Student: The target is the KH-like domain of GTPase Der from Coxiella burnetii: QELTTGQLTRALEKAVAEHEPPLVKGRRIRLRYAHLGARHPLTIVVHGKQTKSLPQSYSRYLANYFRKTFNFIGVPVHIKLKTDP

The starting antibody Fv is: VH: EVQLVQSGAEVKKPGASVKVSCKASGYTFTNYQIHWVRQAPGQGLEWIGGIAPYFGKAKYRQKFQGRVTMTADTSTSTVYMELSSLRSEDTAVYYCAREAESDDVITENYTLGVWGQGTLVTVSS VL: DVQVTQSPSSLSASVGDRVTITCRSSQSLDLGDLGDALSWYLHKPGKAPQLLIYEGSNRASGVPDRFSGSGSGTDFTLTISSLQPEDFATYYCMQGWSFPLTFGQGTKVEIK

This is the structural model for those sequences.
């Protein structure tokens, strides 16, 4: 089954609404959208602003949120962060 | 330089509680989990639990559930582990350890990078 | 719970010897292209444990290249290619797949 950018981005938005990312230098880290990447391991690419400053614990939260939302039982989920130009 | 500095040795009687601190420096405190591992005399390493300071959430090994509490104070960059109802078998060196930094965060990949110096807790009557 | 079992429990060796320690997991720790959820630690009395190998085969920063990790899935090996005086210690593998995190029983490497 293929997850779409739309499905992943909606899940990302819900995850952010439940627990906001931190402030860095007075500005909140902004996570804009997500799409599928590699499959071994299953990789979800998350794009945004200031993503290099995202806590490793927050990336784990996202990975687990996606796993729970899409029922990836027993499947490692890798988060790859990209910063918009 | 990333450092974890623990509170000093404790001597306690059975039934008492102990609270060990682990002060972090050299990195953004809320970015990484901190875990607690102990070693009783003549024994191997035993994971007790861990805490994610950003969320204030902890997970504990089942045998310690109900006796251990882990908390984080972001204002002082310090994690605490409190173990109650102490028994003689709780005599051990207790270590805090920070999860290793990784560019590749994945749900099934925990590694303990930097460790504190250890805190000896002795439980004797 | 995921369990890991080390072998041997102890060994005696001389400086310059090649030392091999094995670790077997009760289930696969495979992370695909990212390696395996298995790490190795060195522990000397009176000192904190020290991370040697992470993700099955990656050497941690500052760890001498005589230490290497190999294997995948359920079977892992720590190799010390030429034992040095500072390497006499107890070595532990740890699975990082799921909580509770669990360590092998330890392998004590002693001077012959």
């Amino acid at each position: 089954q293929e997850l779409t950018t739309g499905q992943l981005t909606r899940a990302l938005e819900k995850a952010v609404a439940e627990h906001e990312p931190p402030l860095v230098k007075g500005r909140r880290i902004r996570l804009r959208y997500a799409h599928l990447g590699a499959r071994h391991p299953l990789t979800i690419v998350v794009h945004g602003k200031q993503t290099k400053s995202l806590p490793q614990s927050y990336s784990r939260y996202l990975a687990n949120y996606f796993r729970k939302t899409f029922n990836f039982i027993g499947v490692p989920v890798h988060i790859k962060l990209k910063t918009d130009p | 330089e990333v450092q974890l500095v623990q509170s000093g040795a404790e001597v306690k009687k059975p039934g008492a509680s102990v609270k060990v601190s682990c002060k972090a420096s050299g990195y953004t405190f809320t970015n990484y989990q901190i875990h607690w591992v102990r070693q009783a005399p003549g024994q191997g390493l035993e994971w007790i639990g861990g805490i994610a300071p950003y969320f204030g959430k902890a997970k504990y090994r089942q045998k310690f559930q109900g006796r251990v509490t882990m908390t984080a104070d972001t204002s002082t960059s310090t994690v605490y582990m409190e173990l109650s109802s102490l028994r003689s078998e709780d005599t051990a060196v207790y270590y805090c350890a920070r999860e290793a930094e990784s560019d590749d965060v994945i749900t099934e990949n925990y590694t303990l990078g930097v460790w504190g110096q250890g805190t000896l807790v002795t439980v004797s009557s | 719970d995921v369990q890991v079992t080390q072998s041997p429990s102890s060994l005696s060796a001389s400086v310059g010897d090649r030392v091999t320690i094995t670790c077997r997991s009760s289930q696969s720790l495979d992370l695909g292209d990212l390696g395996d959820a298995l790490s190795w630690y060195l522990h000397k009395p009176g000192k904190a444990p020290q991370l040697l190998i992470y993700e099955g085969s990656n050497r941690a920063s500052g760890v001498p290249d005589r230490f290497s990790g190999s294997g995948s899935g359920t079977d892992f090996t720590l190799t010390i290619s030429s034992l040095q005086p500072e390497d006499f210690a107890t070595y532990y593998c740890m699975q990082g797949w799921s909580f509770p995190l669990t360590f092998g029983q330890g392998t004590k490497v002693e001077i012959k």

Tutor: All structures and outcomes here come from computation, not from an assay.

Student: Numbering sequentially along each chain, with H: for heavy, L: for light and target residues unprefixed, the first trial makes A to D at position H:52, Y to F at H:54 and A to K at H:100. What happens?

Tutor: It is a predicted gain, and all three substitutions carry forward. H:D52 adds a hydrogen bond to S57 that alanine cannot make. Lacking a hydroxyl, H:F54 loses its bond to the E20 backbone but still rests against P22 and Y58. H:K100 keeps the backbone bond to Q56. No substitution earns individual credit.

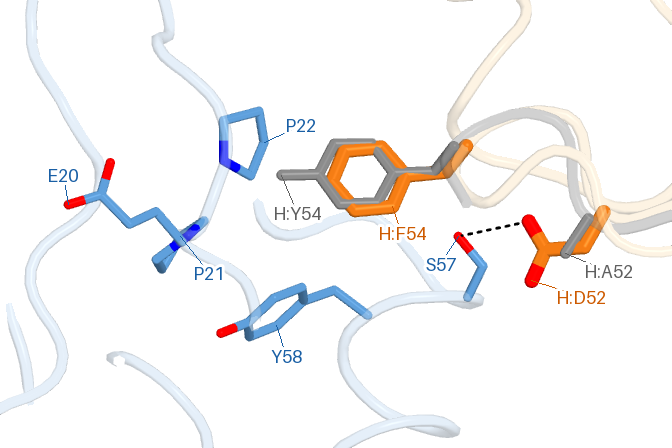
H:Y54F and H:A52D near P22, S57 and Y58, with old side chains gray, new ones orange and target residues blue. In every panel, a dashed line is a polar contact in that particular model; the text goes by what most predictions agree on, which may be fewer bonds.

Student: Building on that, what about Y to T at H:32, I to M at H:106, E to I at H:108 and D to S at L:33?

Tutor: Predicted affinity is much lower. Methionine keeps the packing at H:106, but uncharged H:I108 forfeits the salt bridge to R67, and L:S33 loses the backbone bond to the target's H40. Either loss may contribute.

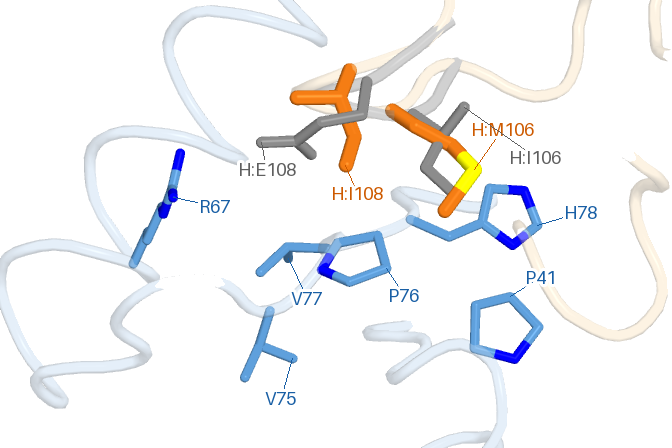
H:I106M and H:E108I near P41, R67 and P76.

Student: And D to A at H:52, F to Y at H:54, K to A at H:100 and D to E at H:104?

Tutor: This is expected to hurt. The E20 bond returns and the S57 bond disappears. H:E104 engages the target's H78 as aspartate does, so undoing the first trial is the likelier cause.

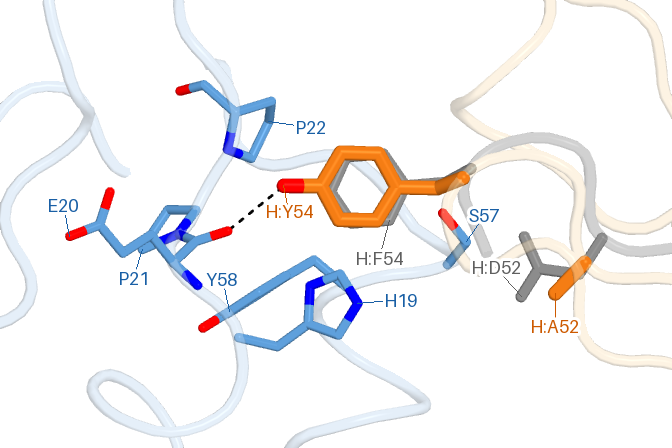
H:F54Y and H:D52A near E20, S57 and Y58.

Student: What about N to K at H:31, F to V at H:55, S to I at H:102 and L to F at L:31?

Tutor: The calculation strongly disfavors them and finds no reliable binding arrangement. Valine may be too small to replace H:F55 against target residues H19, Y58 and Y61.

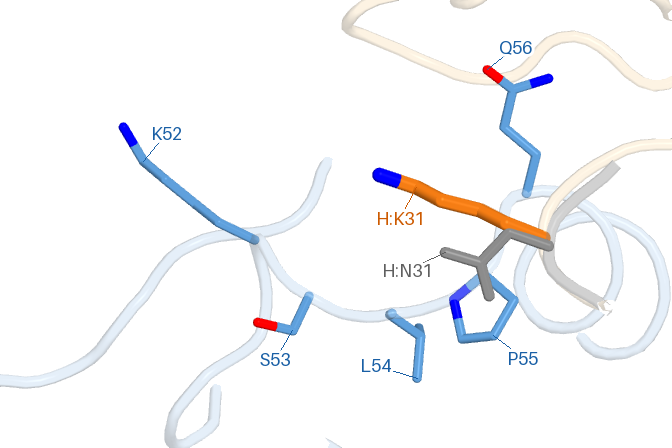
H:N31K near P55 and Q56.

Student: Suppose we take D to Y at H:52, V to A at H:105 and I to F at H:106?

Tutor: That is a large predicted loss, with the new contacts uncertain. H:V105 normally lies against Q56, S59 and R60, and H:I106 against P41 and P76 through H78. Alanine might underfill one site and phenylalanine crowd the other.

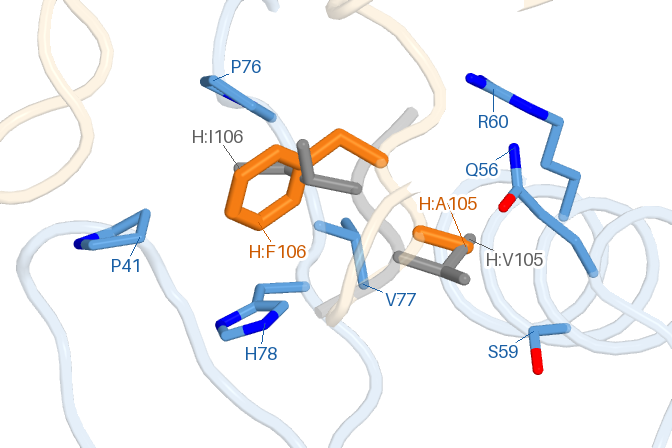
H:V105A and H:I106F near P41, R60 and V77.

Student: How do N to S at H:31, I to A at H:106, E to Y at H:108 and Y to F at H:110 fare?

Tutor: They are computed to be unfavorable. H:A106 gives up most of isoleucine's packing. H:Y108 trades the R67 salt bridge for a hydrogen bond and broader packing, perhaps partly compensating.

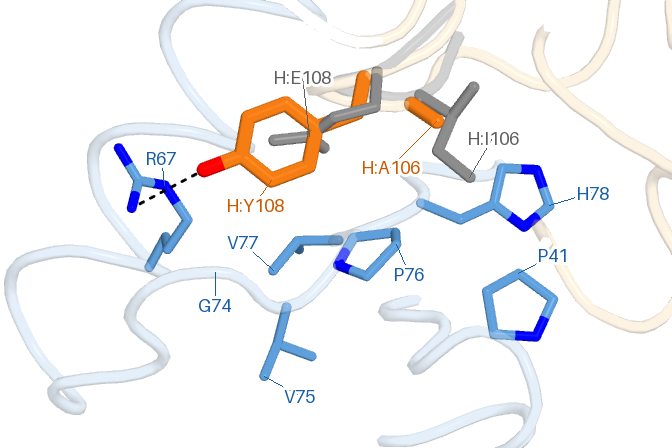
H:E108Y and H:I106A near R67, P76 and V77.

Student: And E to Y at H:99, D to P at H:104, T to I at H:107 and D to Y at L:33?

Tutor: Predicted affinity falls sharply, and no dependable complex emerges. Tyrosine cannot reproduce the H:E99 salt bridge to R60, and isoleucine lacks the hydroxyl that links H:T107 to the V77 backbone. Both are plausible causes.

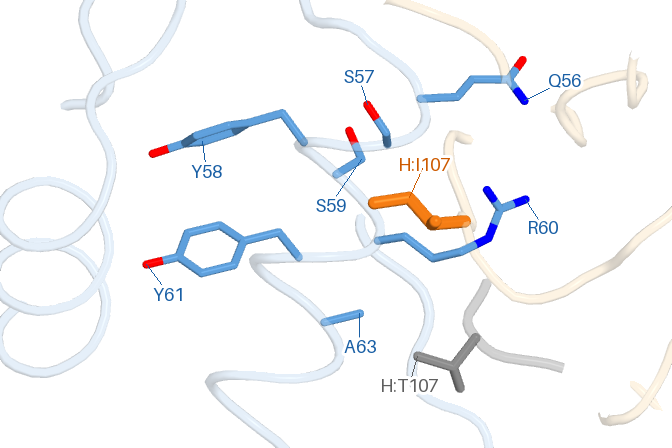
H:T107I overlaid on the earlier pose, near R60 and A63.

Student: What of T to Q at H:30, Y to S at H:32, D to H at H:52 and E to N at H:101?

Tutor: They are expected to hurt greatly. The antibody's placement is uncertain, but H:T30 and H:E101 only graze the target beforehand, so suspicion falls on disturbing H:Y32 against Q56 or H:D52 against S57.

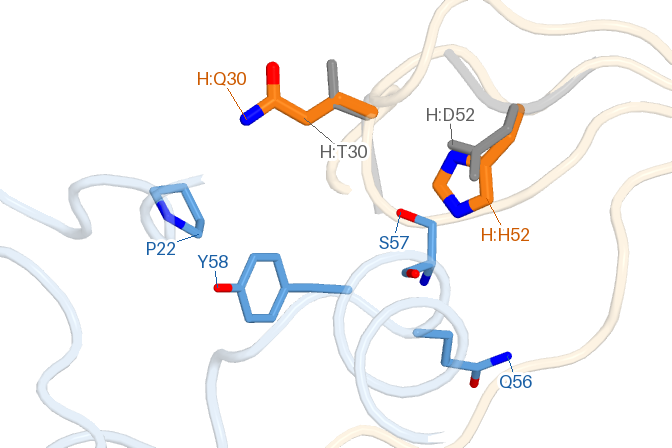
H:D52H and H:T30Q overlaid on the earlier pose, near Q56 and S57.

Student: Next come D to R at H:52, E to A at H:99, S to D at H:102 and D to N at H:104.

Tutor: The predicted loss is large, with no trustworthy structure. Removing the carboxylates that meet S57 and R60 could explain it.

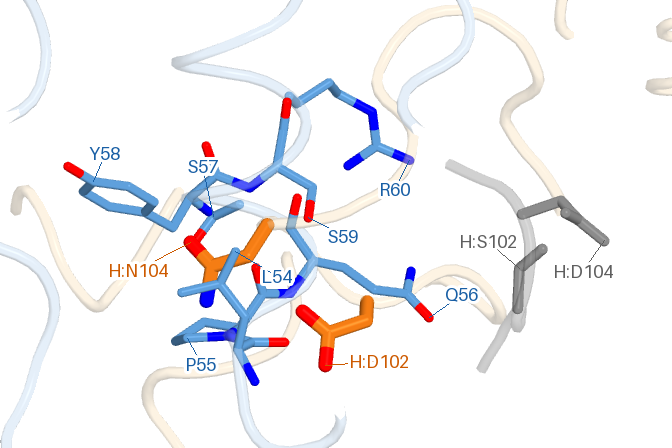
H:D104N and H:S102D overlaid on the earlier pose, near Q56 and R60.

Student: What about F to I at H:55, Y to R at H:110 and L to V at L:31?

Tutor: These are computed to be very unfavorable. H:I55 loses the ring's packing against Y58 and Y61, while H:R110 puts positive charge beside R60, probably repelling it. L:V31 still contacts P76.

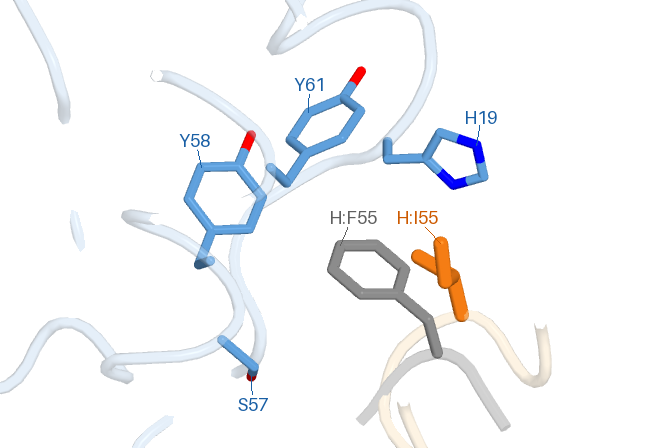
H:F55I near target residues H19, Y58 and Y61.

Student: And N to S at H:31, D to K at H:104, I to P at H:106 and Y to F at H:110?

Tutor: Predicted affinity is far lower. H:K104 loses its hydrogen bond to the target's H78, H:P106 retains packing only against that histidine, and neighboring H:T107 loses a bond to V77. Proline may distort the loop.

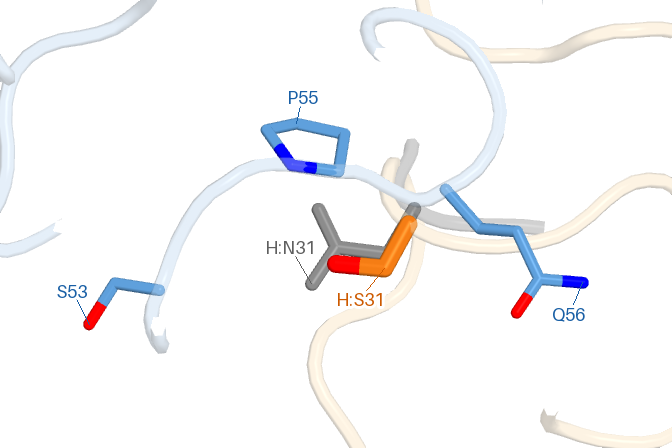
H:N31S near P55 and Q56.

Student: How about S to D at H:102, N to S at H:109 and Y to F at H:110?

Tutor: They are strongly disfavored by the calculation. Their own contacts change little and do not explain it. However, H:D104 leaves the target's H78 and H:I106 gains a backbone bond to I79, suggesting the loop slips.

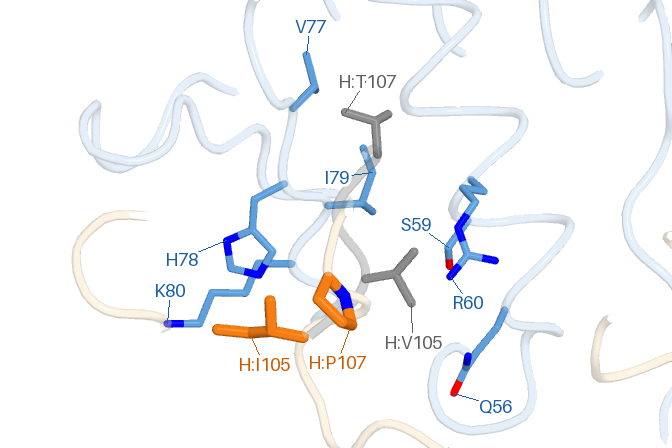
H:V105I and H:T107P overlaid on the earlier pose, near R60, V77 and I79.

Student: That skips a trial that comes just before it, from the same design: F to L at H:54, V to I at H:105, T to P at H:107 and E to A at H:108. How do the two compare?

Tutor: This one is also a large predicted loss, but with no credible pose. Proline lacks threonine's hydroxyl and backbone NH, which could disrupt pairing with V77, and alanine cannot form the R67 salt bridge. The trial with H:D102 still yields a pose, keeping that position's backbone bond to Q56.

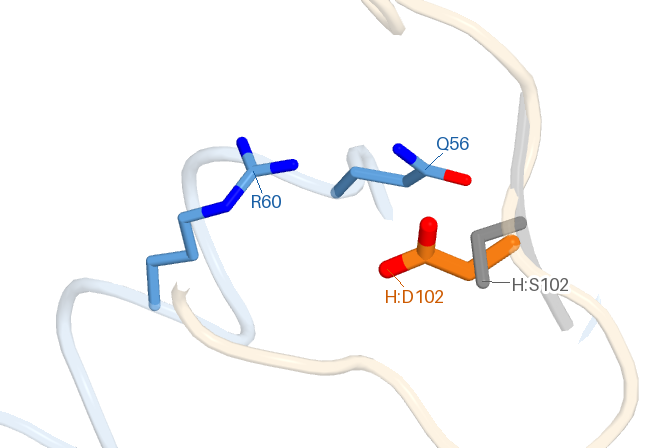
H:S102D near Q56 and R60.

Student: What of Y to F at H:32, A to T at H:58, S to Q at H:102 and D to G at H:104?

Tutor: This is expected to help and becomes the best design so far. H:Q102 adds packing to its backbone bond with Q56, H:F32 stays against Q56, and H:T58 makes no lasting contact. H:G104 gives up the bond to the target's H78, so that bond appears dispensable. Glycine's flexibility might help, but its effect is not isolated.

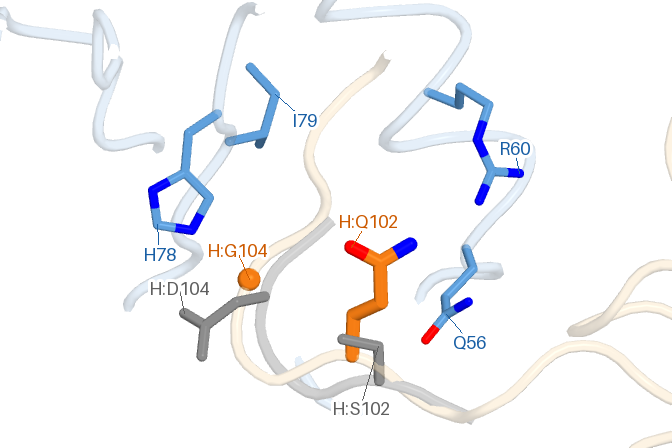
H:D104G and H:S102Q near target residues Q56, H78 and I79.

Student: From there, what about E to V at H:108 and L to I at both L:31 and L:34?

Tutor: Predicted affinity drops steeply. Both isoleucines preserve their contacts. H:V108 touches P76 but loses the R67 salt bridge, and H:T107 also loses its bond to R67, making that arginine the likely issue.

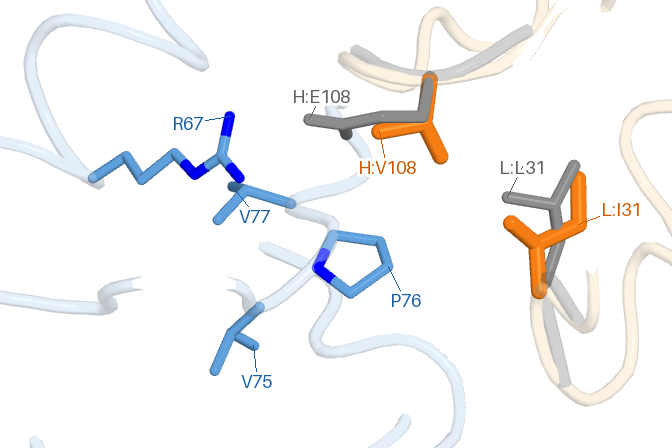
H:E108V and L:L31I near R67 and P76.

Student: And F to V at H:55, K to L at H:100, I to Q at H:106 and E to F at H:108?

Tutor: They are expected to hurt badly, and the binding geometry is unresolved. Possible causes include losing the ring against Y58 and Y61, the hydrophobic fit beside P41 and the charge opposite R67.

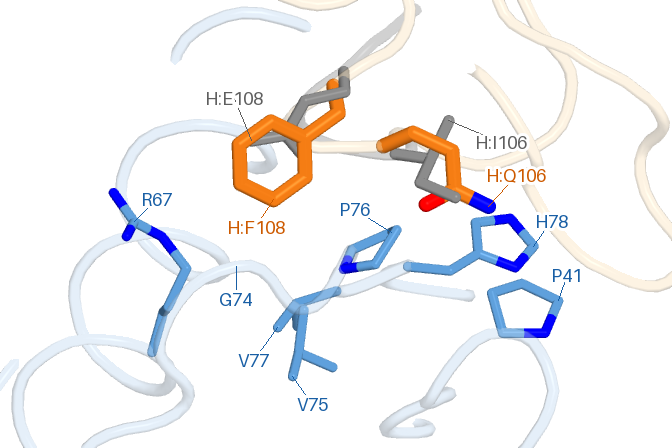
H:I106Q and H:E108F near P41, R67 and P76.

Student: What about D to P at H:103, V to N at H:105 and I to L at H:106?

Tutor: The calculation heavily disfavors them. Polar H:N105 keeps its backbone bond to I79 but loses valine's packing. H:L106 only brushes the target, and H:T107 loses its backbone pairing with V77. Beta-branched side chains may help hold this stretch extended.

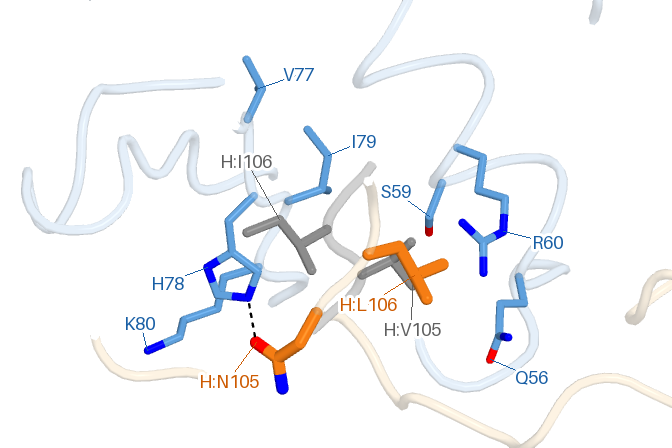
H:V105N and H:I106L near R60, V77 and I79.

Student: Which design is best overall?

Tutor: The one carrying H:F32, H:D52, H:F54, H:T58, H:K100, H:Q102 and H:G104. Its predicted affinity is far higher than the start's, though the modelled interface is only moderately confident: VH: EVQLVQSGAEVKKPGASVKVSCKASGYTFTNFQIHWVRQAPGQGLEWIGGIDPFFGKTKYRQKFQGRVTMTADTSTSTVYMELSSLRSEDTAVYYCAREKEQDGVITENYTLGVWGQGTLVTVSS VL: DVQVTQSPSSLSASVGDRVTITCRSSQSLDLGDLGDALSWYLHKPGKAPQLLIYEGSNRASGVPDRFSGSGSGTDFTLTISSLQPEDFATYYCMQGWSFPLTFGQGTKVEIK

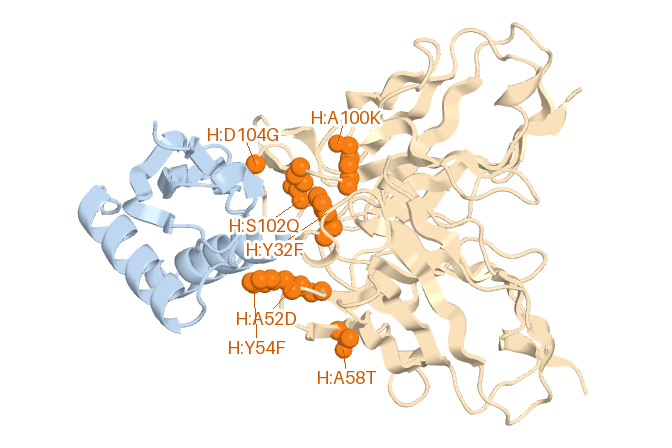
The final complex, with the target pale blue, the binder pale orange and side chains that differ from the start as orange spheres.

Student: So what does this target want?

Tutor: The predictions favor a CDR-H3 that pairs with the backbone of V77 and I79, using beta-branched hydrophobic residues at H:105 and H:106 and threonine at H:107. They favor acids at H:99 and H:108 facing R60 and R67, aspartate at H:52 for S57, and aromatic rings at H:54 and H:55 around Y58. Hydrophobic L:31, L:34 and L:97 cover P76 and P41.

Designs that remove those charges, shrink H:55, place positive charge beside R60 or put proline in the loop fare poorly in the calculation. Since the substitutions come in groups, each preference remains an inference.